The target was the ATP synthase F1 complex delta/epsilon subunit N-terminal domain-containing protein from Bicosoecida.

Target sequence: MNRVFRRAFSTTGRVLAEAEAAAAEATELRLNLAVPARALISGAEVARVTLPGRAGRFGVEKSSPSMLAELRPGVVNVIHLDGRSEDFFVPGGFAFVHGDNRIDVSTPEGVRVEDLDADRVREMAAISSAKRDSTAAGTKDHAKAVVELEVYKEIGRAVGVNL

Starting minibinder, 84 residues: MDKKKLTEEEVEELAEKIYEEDKELFVEGFNEVAEAKGMPHITKEMVGNKESIELFLYALQNFAGASPEEVKEFVKEILKRRNQ

Every structure and binding outcome here was computed rather than measured.

The first step was A34L, in the binder's second helix, where alanine had no steady contact with the target. Introducing it gave tighter predicted binding, and the variant became the template, the design on which further substitutions were made. The leucine packed against target L68 and F96, and the binder shifted its pose. The longer, nonpolar side chain probably reached a hydrophobic patch that alanine's methyl group had left uncovered.

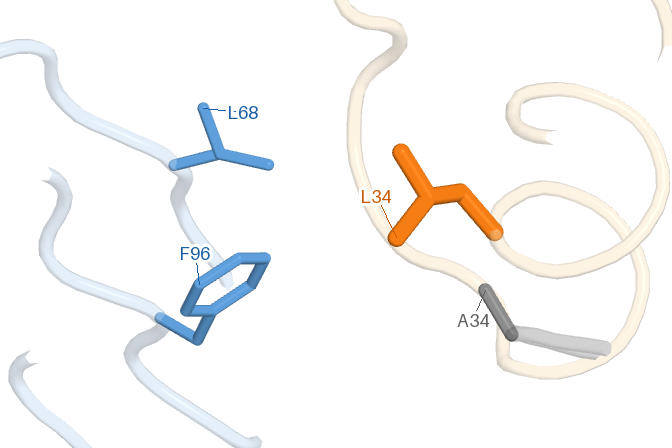
A34L is shown with the old side chain in gray, the new one in orange, and target L68 and F96 in blue. Dashes in these pictures mark polar contacts in a single prediction; some don't hold up in repeat predictions, and the text doesn't count them.

Step two, Y58N, replaced a fourth-helix tyrosine that rested on target P36. The substitution was predicted to strongly disfavor complex formation, and the template was kept. The variant could not be placed on the target with confidence. Aromatic rings stack well on proline, so a small, polar asparagine may have removed an important support.

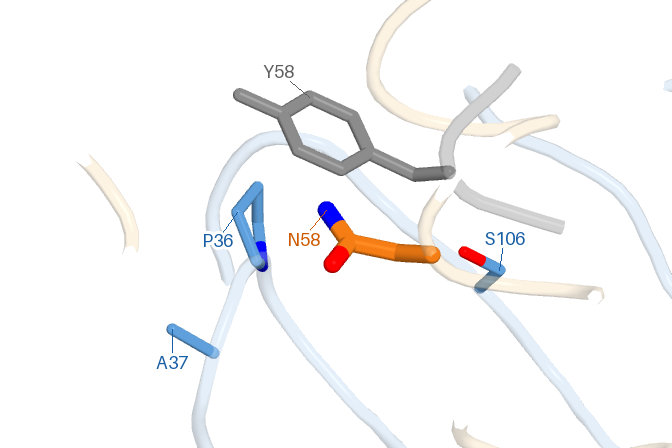
Y58N is shown with target P36, A37 and S106.

Step three combined two loop substitutions, K3Y and A64F. Binder K3 had no steady target contact, while A64 touched target L16. Against the template, the pair won on predicted binding, and both were carried forward. Y3 found no lasting partner, but F64 packed against target F96 and H98, and binder E70 gained contact with target F9. The added ring among the target's aromatic residues was the likelier cause, although neither substitution was tested alone.

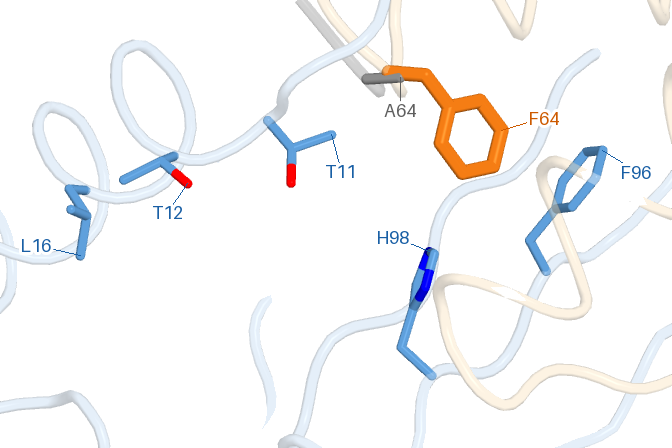
A64F is shown with target T11, T12, L16, F96 and H98.

Step four paired S52W in the fourth helix with E70I in the fifth. The serine had lain against target F94, and the glutamate against target A8 and F9. For this variant, the modelled interface bound far worse, so neither was kept. W52 spread over target G92, G93 and F94, I70 only grazed target T12 and V15, and binder L55 lost its backbone hydrogen bond to target S106 as the pose moved. The bulky tryptophan may have displaced its helix, but E70I could also have contributed.

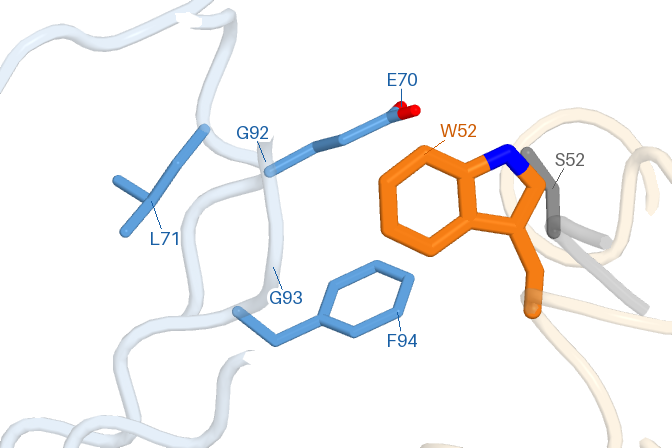
S52W is shown with target E70, L71, G92, G93 and F94.

Step five made A36V, at a second-helix position without steady contact, and P40V, at a loop proline touching target S66 and M67. With both, the binder was predicted to bind much less tightly, and the template stood. In the shifted pose, V36 reached target A8, V40 kept only target M67, and binder L34 came away from target F96. Proline restricts the backbone, so its removal may have loosened the loop, though the two effects could not be separated.

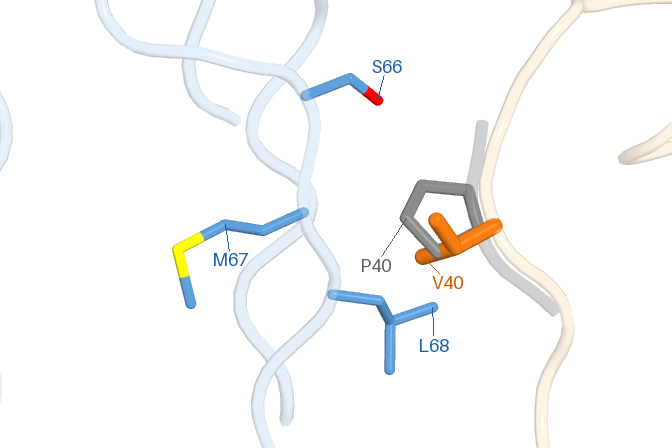
P40V is shown with target S66, M67 and L68.

Step six introduced M39L and E51A. The loop methionine had packed against target F96 and H98, and the fourth-helix glutamate against target P108. When the binder carried both, its predicted affinity rose, and this became the template. L39 kept the methionine's partners, A51 had none, and a few contacts elsewhere disappeared, including that of binder F64 with target H98. The contacts did not explain the gain. Leucine's lower flexibility or alanine's preference for helices might have helped.

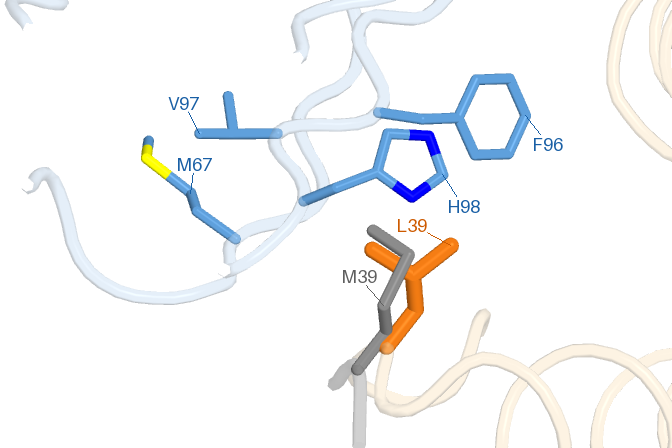
M39L is shown with target M67, F96, V97 and H98.

Step seven was L55I, in the fourth helix. The leucine had packed against target F94, T107 and P108 and made a backbone hydrogen bond to target S106. Introducing isoleucine gave much looser predicted binding, and it was discarded. I55 touched target F94, S106 and P108 but lost T107 and the hydrogen bond, while binder F30 lost target F96. The two side chains are the same size, but isoleucine branches closer to the backbone, which suggested that shape mattered here.

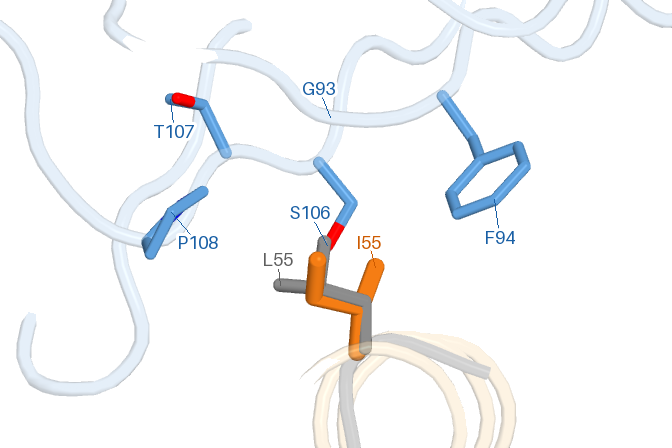
L55I is shown with target G93, F94, S106, T107 and P108.

Step eight, F74L, changed a fifth-helix phenylalanine that lay against target F5 and F9. The substitution was predicted to disfavor complex formation, so F74 stayed. Leucine touched the same target residues, but the pose shifted. A flat ring probably fitted these phenylalanines near the target's N-terminus better than a smaller, branched side chain did.

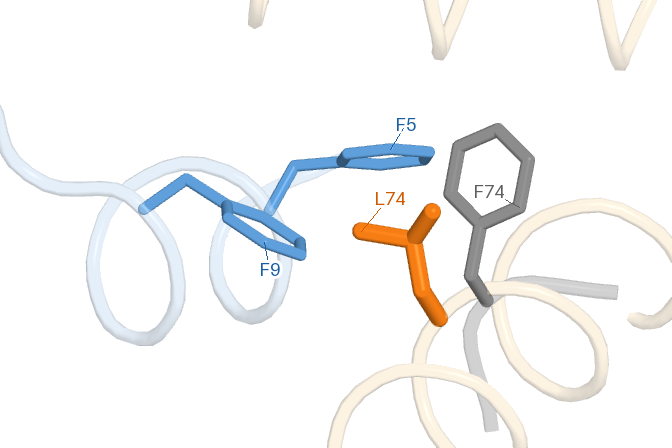
F74L is shown with target F5 and F9.

Step nine was F63Q. This fourth-helix phenylalanine lay across the target's strands, touching N32, A34, F96, D104, V105 and S106 there. Against the template, F63Q lost heavily on predicted binding and was dropped. No reliable arrangement of the complex emerged. A flexible, polar glutamine presumably could not replace a rigid ring that covered so much of the sheet.

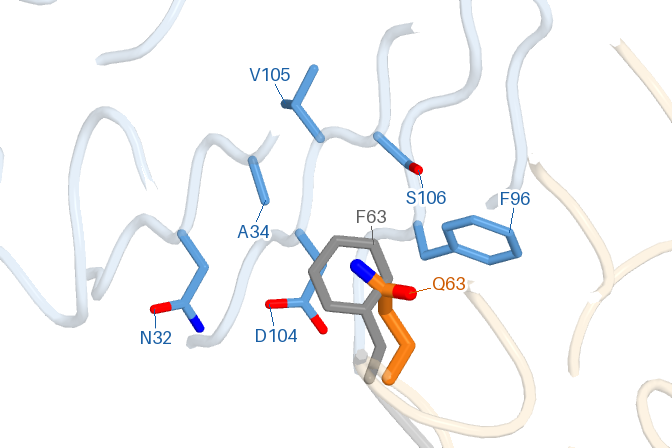
F63Q is shown with target N32, A34, F96, D104, V105 and S106.

Step ten, L55A, returned to the leucine that touched target F94, T107 and P108 and hydrogen-bonded to target S106. The variant's interface was computed to bind far worse, and leucine remained. Of those partners, alanine retained only F94, and a regained contact between binder E70 and target A8 did not compensate. Alanine was probably too short to fill a site where isoleucine had offered enough bulk in an unsuitable shape.

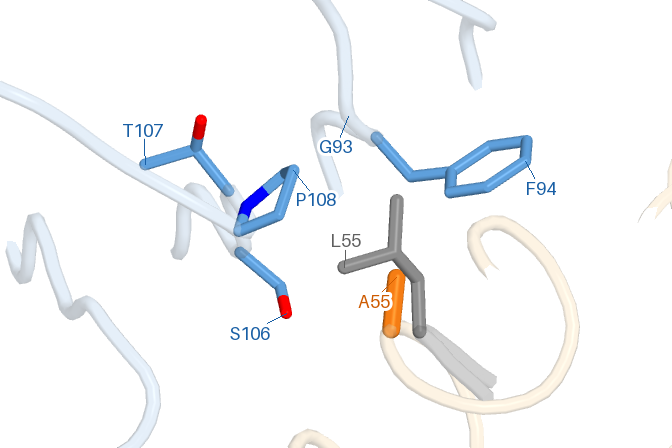
L55A is shown with target G93, F94, S106, T107 and P108.

Step eleven combined G38S and S52F. The loop glycine had made a backbone hydrogen bond to target S66, and binder S52 had touched target F94. With these substitutions, the modelled binder appeared to hold the target much less tightly, and both were set aside. S38 merely brushed target S66, F52 stayed on target F94, and binder L34 lost target L68. The loop may have needed glycine's backbone freedom, or position 52 may have lacked room for a ring. As in step four, the aromatic residue was not tested alone.

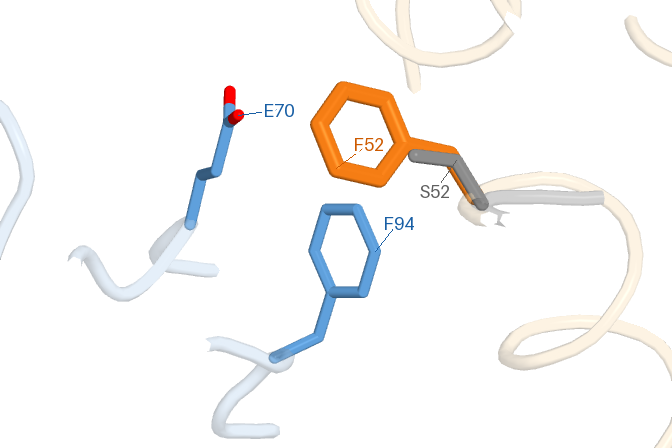
S52F is shown with target E70 and F94.

Step twelve made the loop substitutions M1S and A66E. Binder M1 had no steady partner, and A66 touched target F9. When the binder carried the pair, its predicted affinity held about steady, and the template was unchanged. Neither new residue kept hold of the target, and binder L60 also lost target F9 as the pose moved. Those particular contacts with F9 therefore seemed to contribute little.

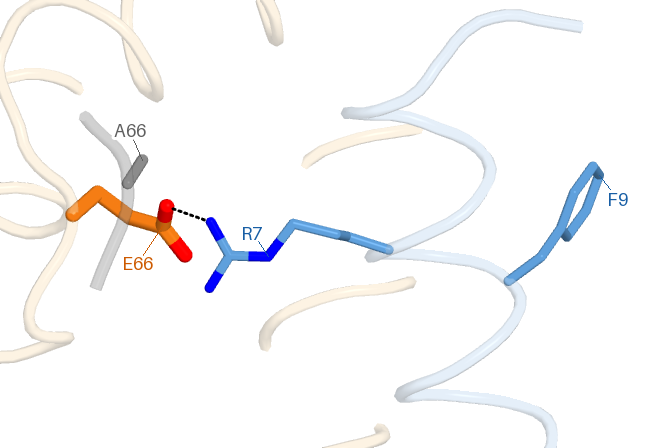
A66E is shown with target R7 and F9.

Step thirteen joined L55F with E70L. Binder L55 had occupied its site among target F94, S106, T107 and P108, while binder E70 touched target F9. Introducing both gave far looser predicted binding, and neither was retained. The binder's position on the target was too uncertain for contacts to be read. An oversized ring at position 55 would fit the earlier signs of a site shaped for leucine, but binder E70 had also been replaced in the unfavorable pair of step four.

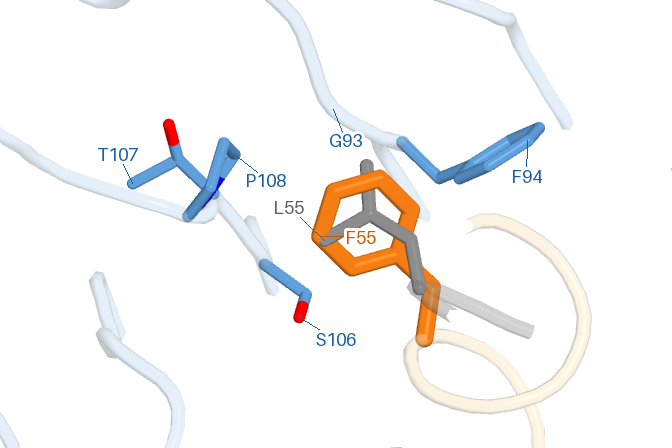
L55F is shown with target G93, F94, S106, T107 and P108.

Step fourteen, N62D, altered a fourth-helix asparagine that only skimmed target A34, V35 and P36. The substitution was predicted to favor complex formation and joined the template. D62 itself just grazed target A34, but binder F64 regained target H98 and binder R81 reached target N2. Aspartate adds a negative charge with little change in shape, so an electrostatic benefit was possible, although its own contacts did not account for the result.

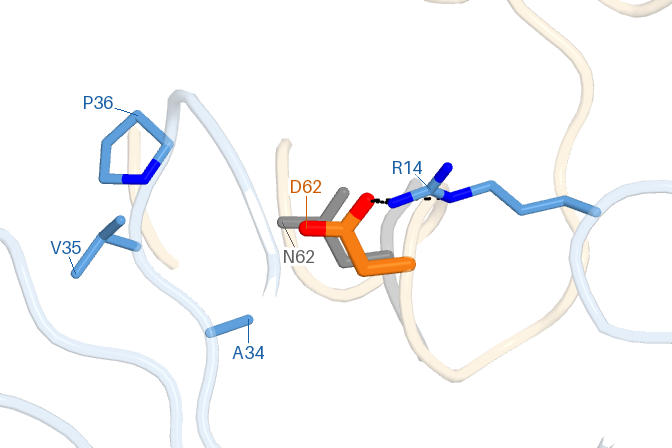
N62D is shown with target R14, A34, V35 and P36.

Step fifteen paired L39I with F56M. The loop leucine had touched target F96 and H98, and the fourth-helix phenylalanine target F94 and F96. Against the template, the pair lost by a wide margin on predicted binding and was rejected. The pose shifted, I39 traded target H98 for L68, and M56 kept only target F94. Either the altered branching or the missing ring could have disturbed the packing around target F96.

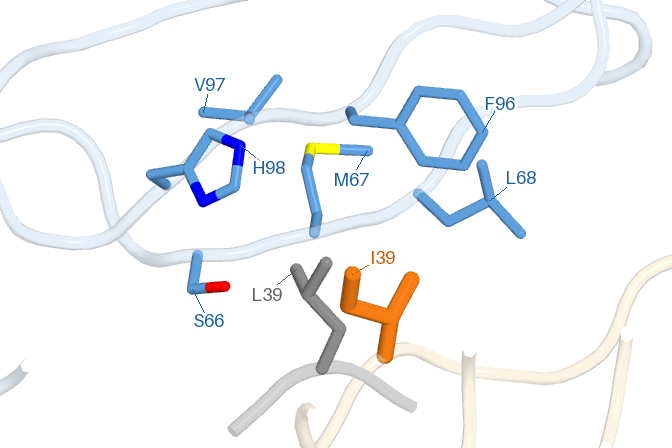
L39I is shown with target S66, M67, L68, F96, V97 and H98.

Step sixteen was G65E, at a loop glycine in glancing contact with target F9 and T11. For this variant, the predicted interface bound worse, and glycine was kept. E65 made no steady contact, and in the altered pose binder A36 lost target R6, while binder L60 and A66 lost target F9. Since those F9 contacts had seemed dispensable in step twelve, a more plausible reason was that the turn after the fourth helix needed glycine's flexibility.

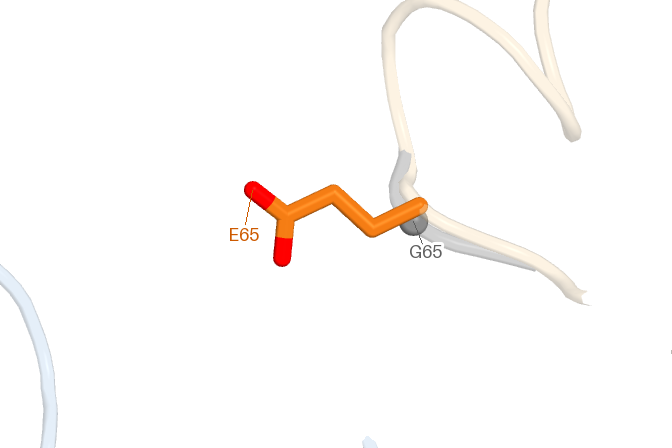
G65E is shown with the old binder laid onto the new pose and no target residue near enough to draw.

Step seventeen combined Y58F and A66F, at binder residues that had touched target P36 and F9, respectively. With both, the binder was predicted to bind about as tightly as before, so the template stayed. F58 still rested on target P36, and F66 moved to target A8. The pose shifted, with binder V33 and L60 losing target F9 and binder A36 losing target R6. Taken with Y58N, this suggested that position 58 needed its ring more than its hydroxyl group.

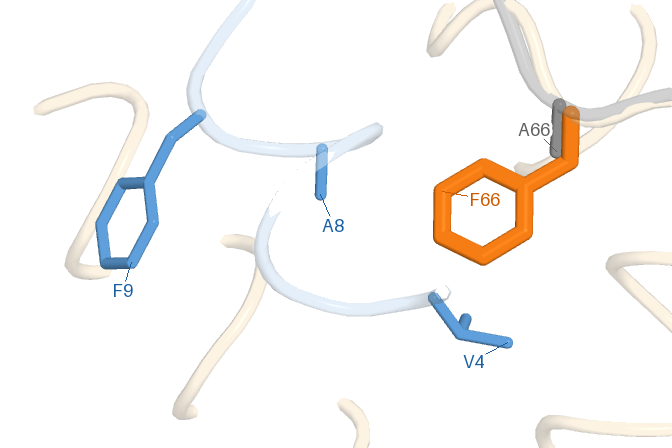
A66F is shown with target V4, A8 and F9.

Step eighteen, P40D, replaced the loop proline lying along target S66, M67 and L68. When the binder carried aspartate there, its predicted affinity fell, and proline was retained. D40 touched target M67 and hydrogen-bonded to the backbone of target L68, but binder L39 lost target F96, and binder E77 and R81 lost target F5. The new bond apparently did not make up for proline's rigidity and nonpolar packing, a reading consistent with step five.

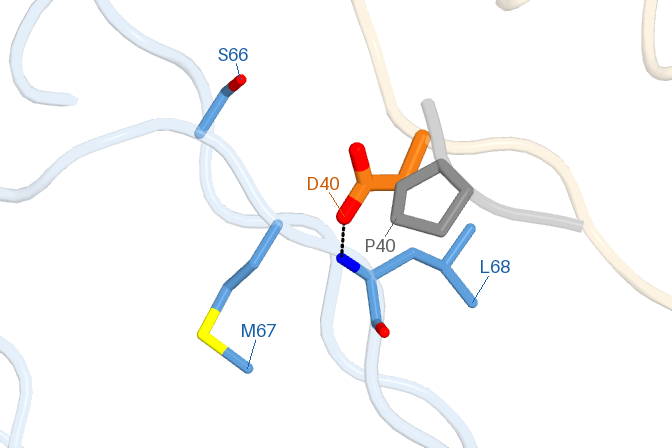
P40D is shown with target S66, M67 and L68.

The best design overall was the template from step fourteen, carrying K3Y, A34L, M39L, E51A, N62D and A64F. It was predicted to bind far better than the starting design, and its interface was modelled with confidence.

Final sequence: MDYKKLTEEEVEELAEKIYEEDKELFVEGFNEVLEAKGLPHITKEMVGNKASIELFLYALQDFFGASPEEVKEFVKEILKRRNQ

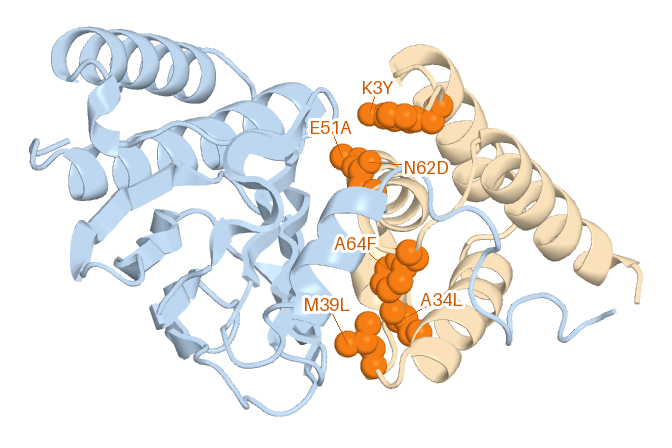
The final complex is shown with the target in pale blue, the binder in pale orange, and side chains that differ from the start as orange spheres.

The predictions favored a binder that covered target L68, F94, F96 and H98 with closely fitting nonpolar side chains. Leucine at binder position 34 helped on its own, while L39 and F64 each arrived in a favorable pair, joining binder F30 and F56 around target F96. Along the fourth helix, the preferences were for leucine at 55 against target F94, T107 and P108, an aromatic ring at 58 on target P36, aspartate over asparagine at 62, and phenylalanine at 63 across the sheet. Phenylalanine was also preferred to leucine at binder position 74, beside target F5, whereas position 66 seemed tolerant.

The predictions argued against reshaping binder L55, exchanging the rings at 58 or 63 for polar amides, and replacing the binder's loop residues P40 or G65. Less certainly, because the substitutions came in pairs, they also favored keeping a small residue at binder position 52, glycine at 38, phenylalanine at 56 and glutamate at 70.